The surface covered by this nanobody belongs to a DUF433 domain-containing protein from Cyanobacteriota. It is built from helices and loops, and places aromatic side chains beside acidic ones, with arginines on a nearby loop.

Target sequence: MKQNDDRTFPEITYVRGASGELVPVLRGTRLRVQTVVTAAQKWGFSPIQIATEYDLSEAQVNEVLAFYAAHSQEIDASIAAEQIIEAANV

Starting nanobody: EVQLVESGGGLVQAGGSLRLSCAASGFQFSKSLMGWYRQAPGKQRVVVASIFKTGRTTYPDSVKGRFTISRDNAKNTVYLQMNSLKPEDTAVYYCAKIDNYDNFKDHWGQGTQVTVSS

Computed backbone of the complex, before any changes:
Amino acid sequence: MKQNDDRTFPEITYVRGASGELVPVLRGTRLRVQTVVTAAQKWGFSPIQIATEYDLSEAQVNEVLAFYAAHSQEIDASIAAEQIIEAANV
Amino acid sequence: EVQLVESGGGLVQAGGSLRLSCAASGFQFSKSLMGWYRQAPGKQRVVVASIFKTGRTTYPDSVKGRFTISRDNAKNTVYLQMNSLKPEDTAVYYCAKIDNYDNFKDHWGQGTQVTVSS
Repeated sequence: MKQNDDRTFPEITYVRGASGELVPVLRGTRLRVQTVVTAAQKWGFSPIQIATEYDLSEAQVNEVLAFYAAHSQEIDASIAAEQIIEAANV
Repeated sequence: EVQLVESGGGLVQAGGSLRLSCAASGFQFSKSLMGWYRQAPGKQRVVVASIFKTGRTTYPDSVKGRFTISRDNAKNTVYLQMNSLKPEDTAVYYCAKIDNYDNFKDHWGQGTQVTVSS
């Protein structure tokens, strides 16, 4: 597990994903930052809805969104890499 | 232990419909994020529907408007209604208990084959 926590975002830490990449998550949970960002941006969930669905506080959700604003290039790249193209039209 | 058993797959002509079911046990179903994934030969397993503990649902654009996920917490069962089926929907469909950390950690059933003929 990555030990260099960002002191600006104390609730965010990095853990290793299945491919061995370090992935930012909410500390003490298994919830990835990109999961929260996708819920807000692609699915249109409000911060209150995200908090309800994932058993988080609104403060935790808001910190994740603030972390995204500061690390958007990294998180956008992770979201794009996870987008899965269904079986090709042949 | 987590157990997921899919059913309802089969052969159907393009434009047709199928309804898949998933019987779940071994966990607190009513508090879980559930989903349906599919895997075509030689492709990665991909999500085609998710349903949150509150009943809120999400779909990728490729199936939105054609697929509907639902849940019955009293029966510990998840459903996938698939309408307007296309040959590209041909895949093994898996019921899943979705882990938010890493899709690798999700729990999967054995899958049910759906084949859509032209």

Structures and outcomes alike are computed, and none is measured in an assay. Numbering runs sequentially along each chain, without an antibody scheme. Every substitution is in the binder, and each mutant is compared with the template, the best design so far.

## Mutant 1

In CDR3, p.Tyr101Asp and p.Asp102Glu come together. Tyr101 rests against target Arg30, while Asp102 only grazes target Gly17. Predicted binding is about the same, so the template stays. The pose shifts and Asp101 forms a salt bridge with Arg30, while Glu102 remains marginal. The charge pair may simply offset the lost ring.

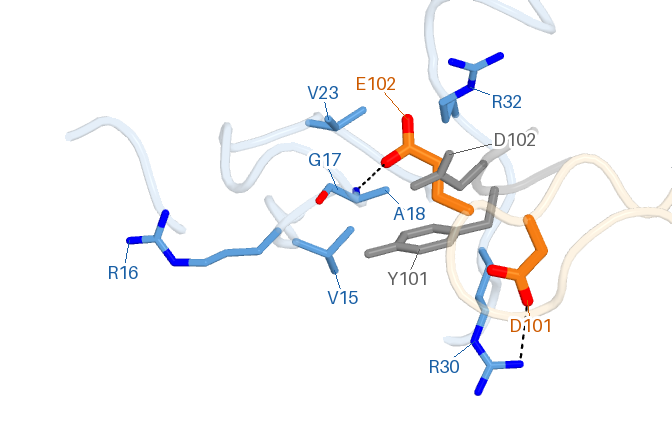
Substitutions p.Tyr101Asp and p.Asp102Glu near target Gly17, Ala18, Arg30 and Arg32, with old side chains gray, new ones orange and target residues blue. The close-ups each come from a single predicted structure, whose polar contacts are dashed; the text follows the consensus of the predictions, so the two can differ.

## Mutant 2

The substitution p.Phe104Arg replaces a CDR3 ring that has no stable contact with the target. This mutant is predicted to bind better and becomes the template. In a shifted pose, Arg104 lies against target Ala18. A long, polar side chain may suit this edge of the interface.

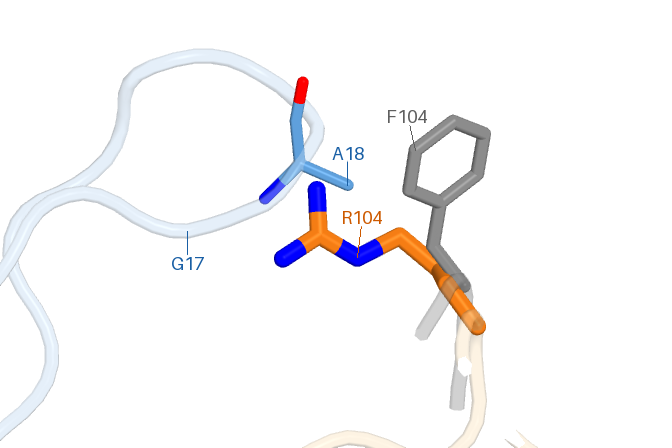
The substitution p.Phe104Arg beside target Gly17 and Ala18.

## Mutant 3

In CDR2, p.Phe52Lys removes a ring nestled against target Phe45, Glu53 and Tyr54. The nanobody is predicted to bind far worse. It cannot be placed reliably, so its new contacts are unknown. Lysine probably cannot supply the broad, flat face that this aromatic patch favors.

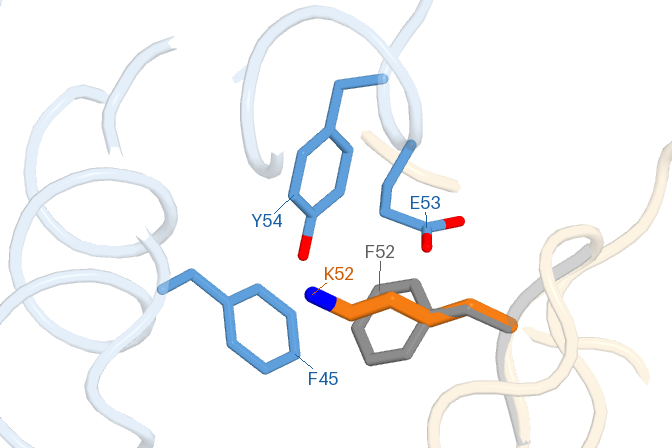
The p.Phe52Lys mutant laid onto the template's pose, with target Phe45, Glu53 and Tyr54.

## Mutant 4

Next door, p.Lys53Tyr replaces a lysine that hydrogen-bonds to the backbone of target Thr52, leans on Glu53 and forms a salt bridge with Asp55. Far worse binding is predicted, and no dependable pose emerges. The likely cause is the loss of a flexible, positive side chain at an acidic site.

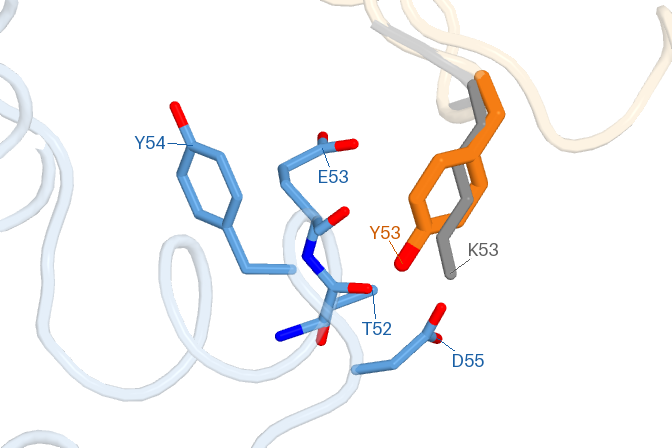
The p.Lys53Tyr mutant overlaid on the template's pose, beside target Thr52, Glu53, Tyr54 and Asp55.

## Mutant 5

With p.Phe52Asn, a small neutral amide replaces the ring that meets target Phe45, Glu53 and Tyr54. This mutant is predicted to bind far worse, and its placement is uncertain. Since asparagine carries no charge, the missing ring looks like the problem it shares with lysine.

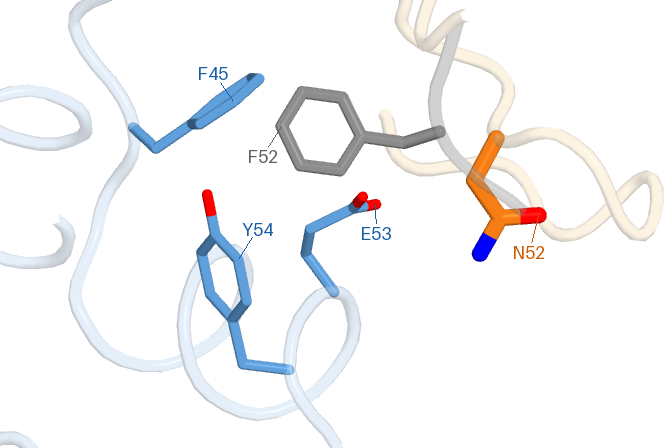
The substitution p.Phe52Asn with target Phe45, Glu53 and Tyr54.

## Mutant 6

Here p.Arg56Asn in CDR2 joins p.Lys105Ala in CDR3. Arg56 touches target Phe45 and Gln49 and pairs with Glu53, whereas Lys105 has no lasting contact. The pair is predicted to bind better, and both substitutions are carried forward.

Asn56 stays against Phe45 and hydrogen-bonds to Gln49 and Glu53, while Ala105 remains unengaged. The pose shifts, bringing binder framework residues Tyr37 and Val47 onto target Ala88 and Val90, respectively. A more compact residue at 56 may ease the fit, but neither substitution can be credited alone.

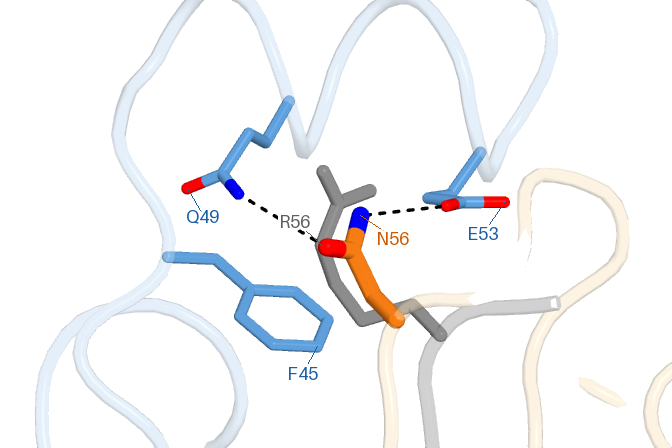
The substitution p.Arg56Asn among target Phe45, Gln49 and Glu53.

## Mutant 7

The substitution p.Ser50Ile enlarges a CDR2 residue that sits against target Val90. The prediction is far worse binding. Ile50 meets target Trp43 instead, and binder Asn103 gains contacts with target Trp43 and Tyr54. Meanwhile, binder Ile98 and Asn103 let go of Val90, and binder Tyr37 loses its hydrogen bond to target Ala88. The branched bulk seems to displace the target's C-terminal end.

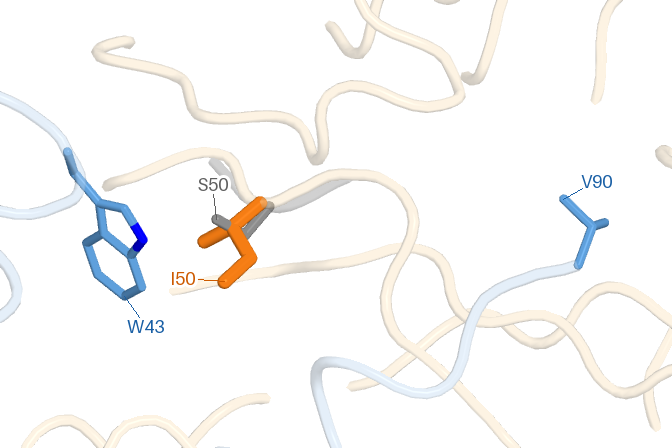
The substitution p.Ser50Ile with target Trp43 and Val90.

## Mutant 8

In CDR3, p.Asn100Lys lengthens a residue that touches target Tyr54. Predicted to bind better, this mutant becomes the template. Lys100 keeps that contact, hydrogen-bonds to the backbone of target Glu53 and forms a salt bridge with Asp55. Binder Phe52 also reaches target Trp43, although the framework contacts of Tyr37 and Val47 disappear. A long, flexible chain plausibly fits better here, with charge a possible contributor.

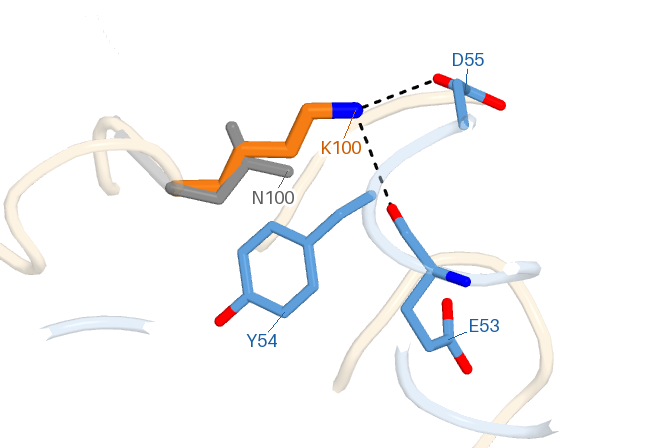
The substitution p.Asn100Lys beside target Glu53, Tyr54 and Asp55.

## Mutant 9

In CDR1, p.Gln28Thr shortens a residue with no persistent target contact. Predicted binding is essentially unchanged, and the template keeps glutamine. Thr28 finds no partner either, as expected for a position outside the interface.

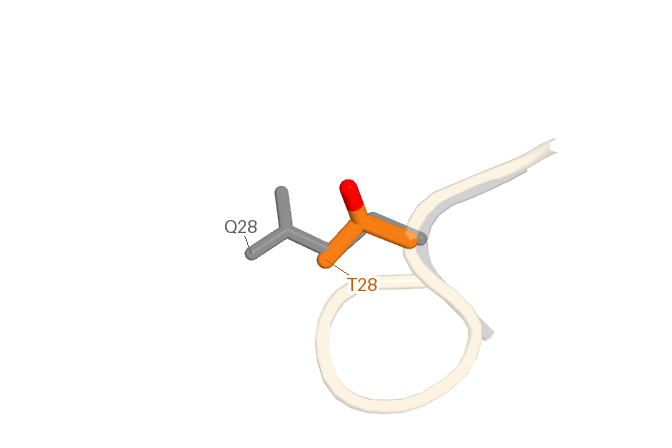
The substitution p.Gln28Thr, with no target residue close enough to draw.

## Mutant 10

The substitution p.Arg104Gly removes a side chain that, in the current template, no longer holds a steady target contact. The mutant is predicted to bind worse. Gly104 is also unengaged, but binder Asp102 loses its backbone hydrogen bond and packing with target Arg32. The effect is probably indirect, with glycine loosening CDR3.

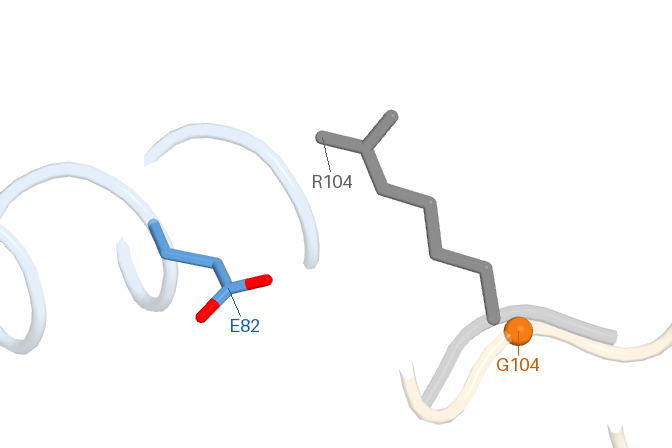
The substitution p.Arg104Gly with target Glu82.

## Mutant 11

This mutant combines p.Asn56Tyr and p.Lys100Leu. Asn56 touches target Phe45 and hydrogen-bonds to Gln49 and Glu53, while Lys100 engages target Glu53, Tyr54 and Asp55. The combination is predicted to bind worse.

Tyr56 keeps Phe45 and hydrogen-bonds to the backbone of target Trp43, and Leu100 retains only Tyr54. The backbones of binder Lys53 and Thr54 lose their hydrogen bonds to Glu53. A weakened hold on that glutamate may explain the result, though either substitution could be responsible.

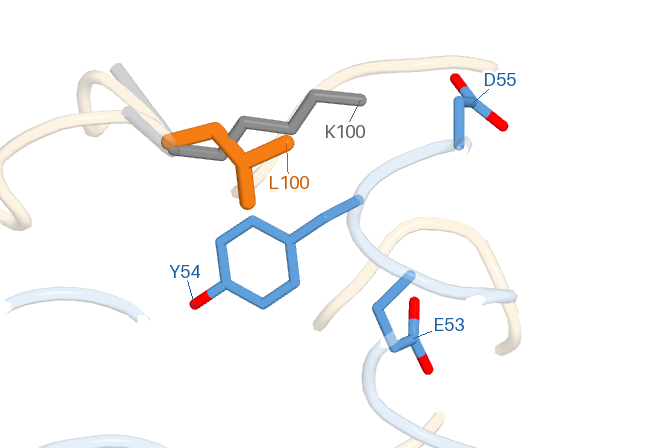
The substitution p.Lys100Leu near target Glu53, Tyr54 and Asp55.

## Mutant 12

With p.Lys100Met, an uncharged chain of similar length replaces the lysine contacting target Glu53, Tyr54 and Asp55. The mutant is predicted to bind about as well as the template, which is retained. Met100 touches only Tyr54. Elsewhere, binder Asn56 settles against target Gln49, and binder Lys53 loses its bond to target Thr52. The salt bridge at 100 thus appears dispensable, suggesting that reach and packing matter more.

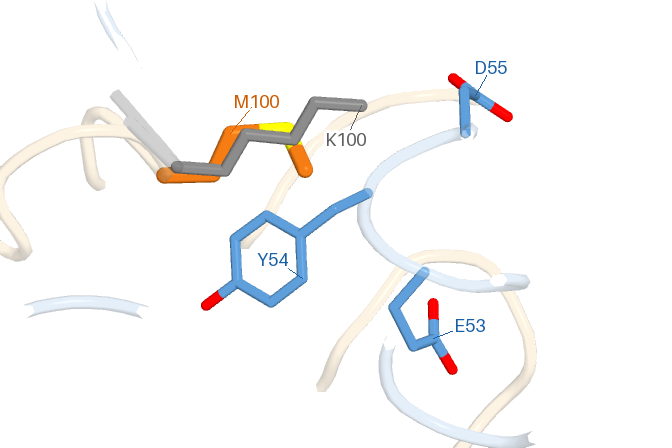
The substitution p.Lys100Met with target Glu53, Tyr54 and Asp55.

## Mutant 13

Together, p.Asn56Leu and p.Thr58Ile make CDR2 more hydrophobic. Asn56 contacts target Phe45, Gln49 and Glu53, and Thr58 rests on target Trp43 and Phe45. Predicted binding holds level, and neither substitution is kept.

Both new residues keep the same neighbors, with Leu56 trading hydrogen bonds for packing. Binder Asn103 gains contact with Trp43, while binder Thr54 loses its backbone bond to Glu53 and Asp102 its packing on target Arg32. Gains and losses may cancel.

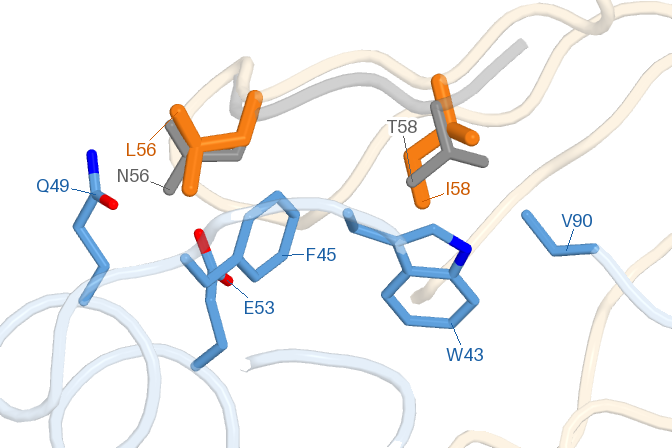
Substitutions p.Asn56Leu and p.Thr58Ile near target Trp43, Phe45, Gln49 and Glu53.

## Mutant 14

On its own, p.Thr58Met lengthens the residue lying across target Trp43 and Phe45. This nanobody is predicted to bind worse. Met58 keeps Trp43 but loses Phe45. A short side chain branched near the backbone, such as threonine or isoleucine, probably meets both rings more easily.

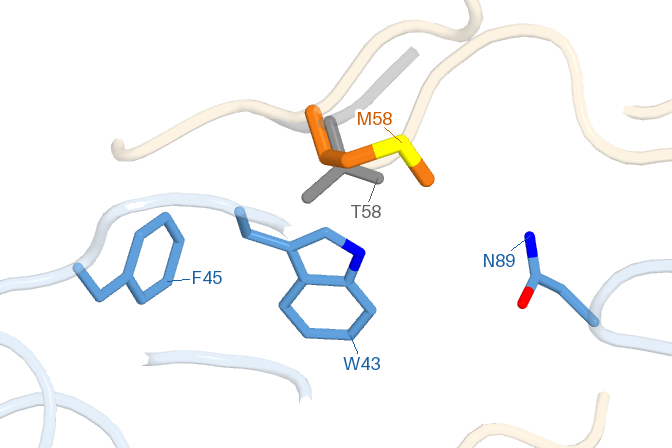
The substitution p.Thr58Met with target Trp43, Phe45 and Asn89.

## Mutant 15

The substitution p.Gly55Arg adds a large positive side chain where CDR2 merely brushes target Glu53. There is no clear change in predicted binding, so glycine stays. Arg55 also only skims Glu53, suggesting that a complementary charge offers little unless it is positioned to pair.

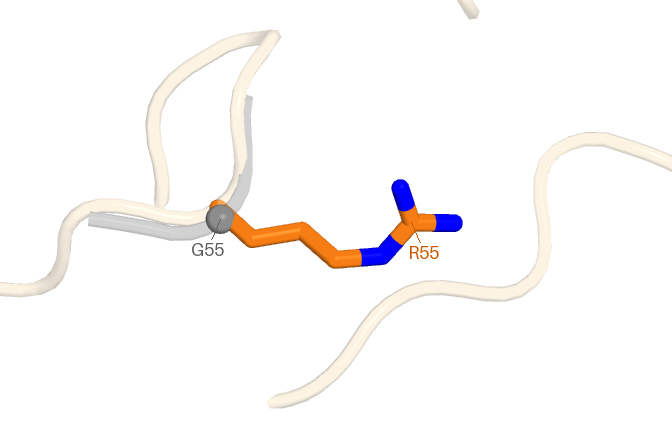
The substitution p.Gly55Arg, with no target residue near enough to show.

## Mutant 16

In CDR2, p.Phe52Arg accompanies p.Gly55Glu. Phe52 now lies against target Trp43, Phe45, Glu53 and Tyr54, while Gly55 scarcely reaches Glu53. The mutant is predicted to bind far worse.

Arg52 keeps only Phe45 and Glu53, and Glu55 has no stable partner. Binder Thr54 loses its hold on Glu53, despite new contacts nearby from binder residues 53, 54 and 100. Loss of the ring fits the other results at position 52, although the added negative charge may contribute.

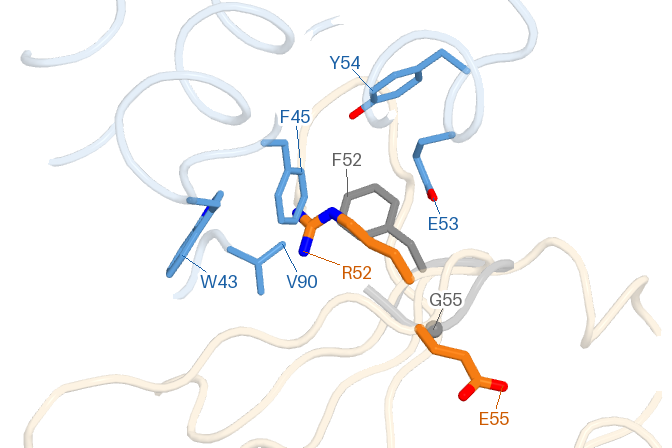
Substitutions p.Phe52Arg and p.Gly55Glu with target Trp43, Phe45, Glu53 and Tyr54.

## What the target favors

The best design is mutant 8, which carries p.Arg56Asn, p.Asn100Lys, p.Phe104Arg and p.Lys105Ala. It is predicted to bind far better than the starting nanobody, and its interface is modelled with confidence.

Final sequence: EVQLVESGGGLVQAGGSLRLSCAASGFQFSKSLMGWYRQAPGKQRVVVASIFKTGNTTYPDSVKGRFTISRDNAKNTVYLQMNSLKPEDTAVYYCAKIDKYDNRADHWGQGTQVTVSS

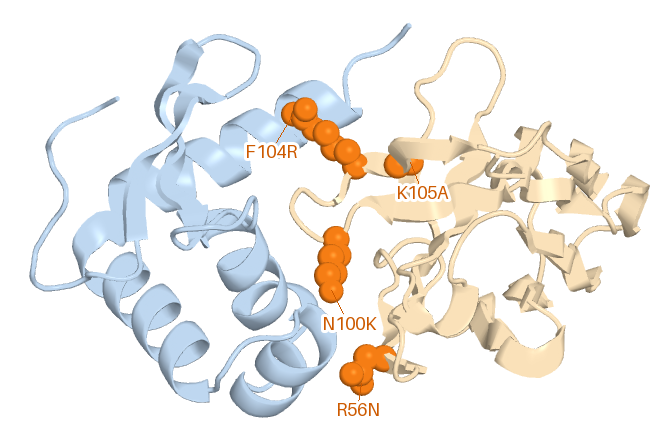
The final complex, with the target pale blue, the binder pale orange and side chains that differ from the start as orange spheres.

The predictions favor a CDR2 that covers the target's aromatic patch and its acidic border. That means a phenylalanine ring at binder position 52, Lys53 reaching target Asp55, Thr54 hydrogen-bonding to target Glu53, and a compact, branched residue at 58 across target Trp43 and Phe45. Asparagine suits position 56, where leucine is also tolerated alongside Ile58.

In CDR3, they favor a long, flexible lysine or methionine at 100 against target Tyr54, and arginine over phenylalanine or glycine at 104. Binder Asp99, Tyr101 and Asp102 extend the interface along the target loop from Arg30 to Arg32.

They argue against polar or charged replacements for binder Phe52, tyrosine at 53, isoleucine's bulk at 50, methionine at 58, and Tyr56 combined with Leu100.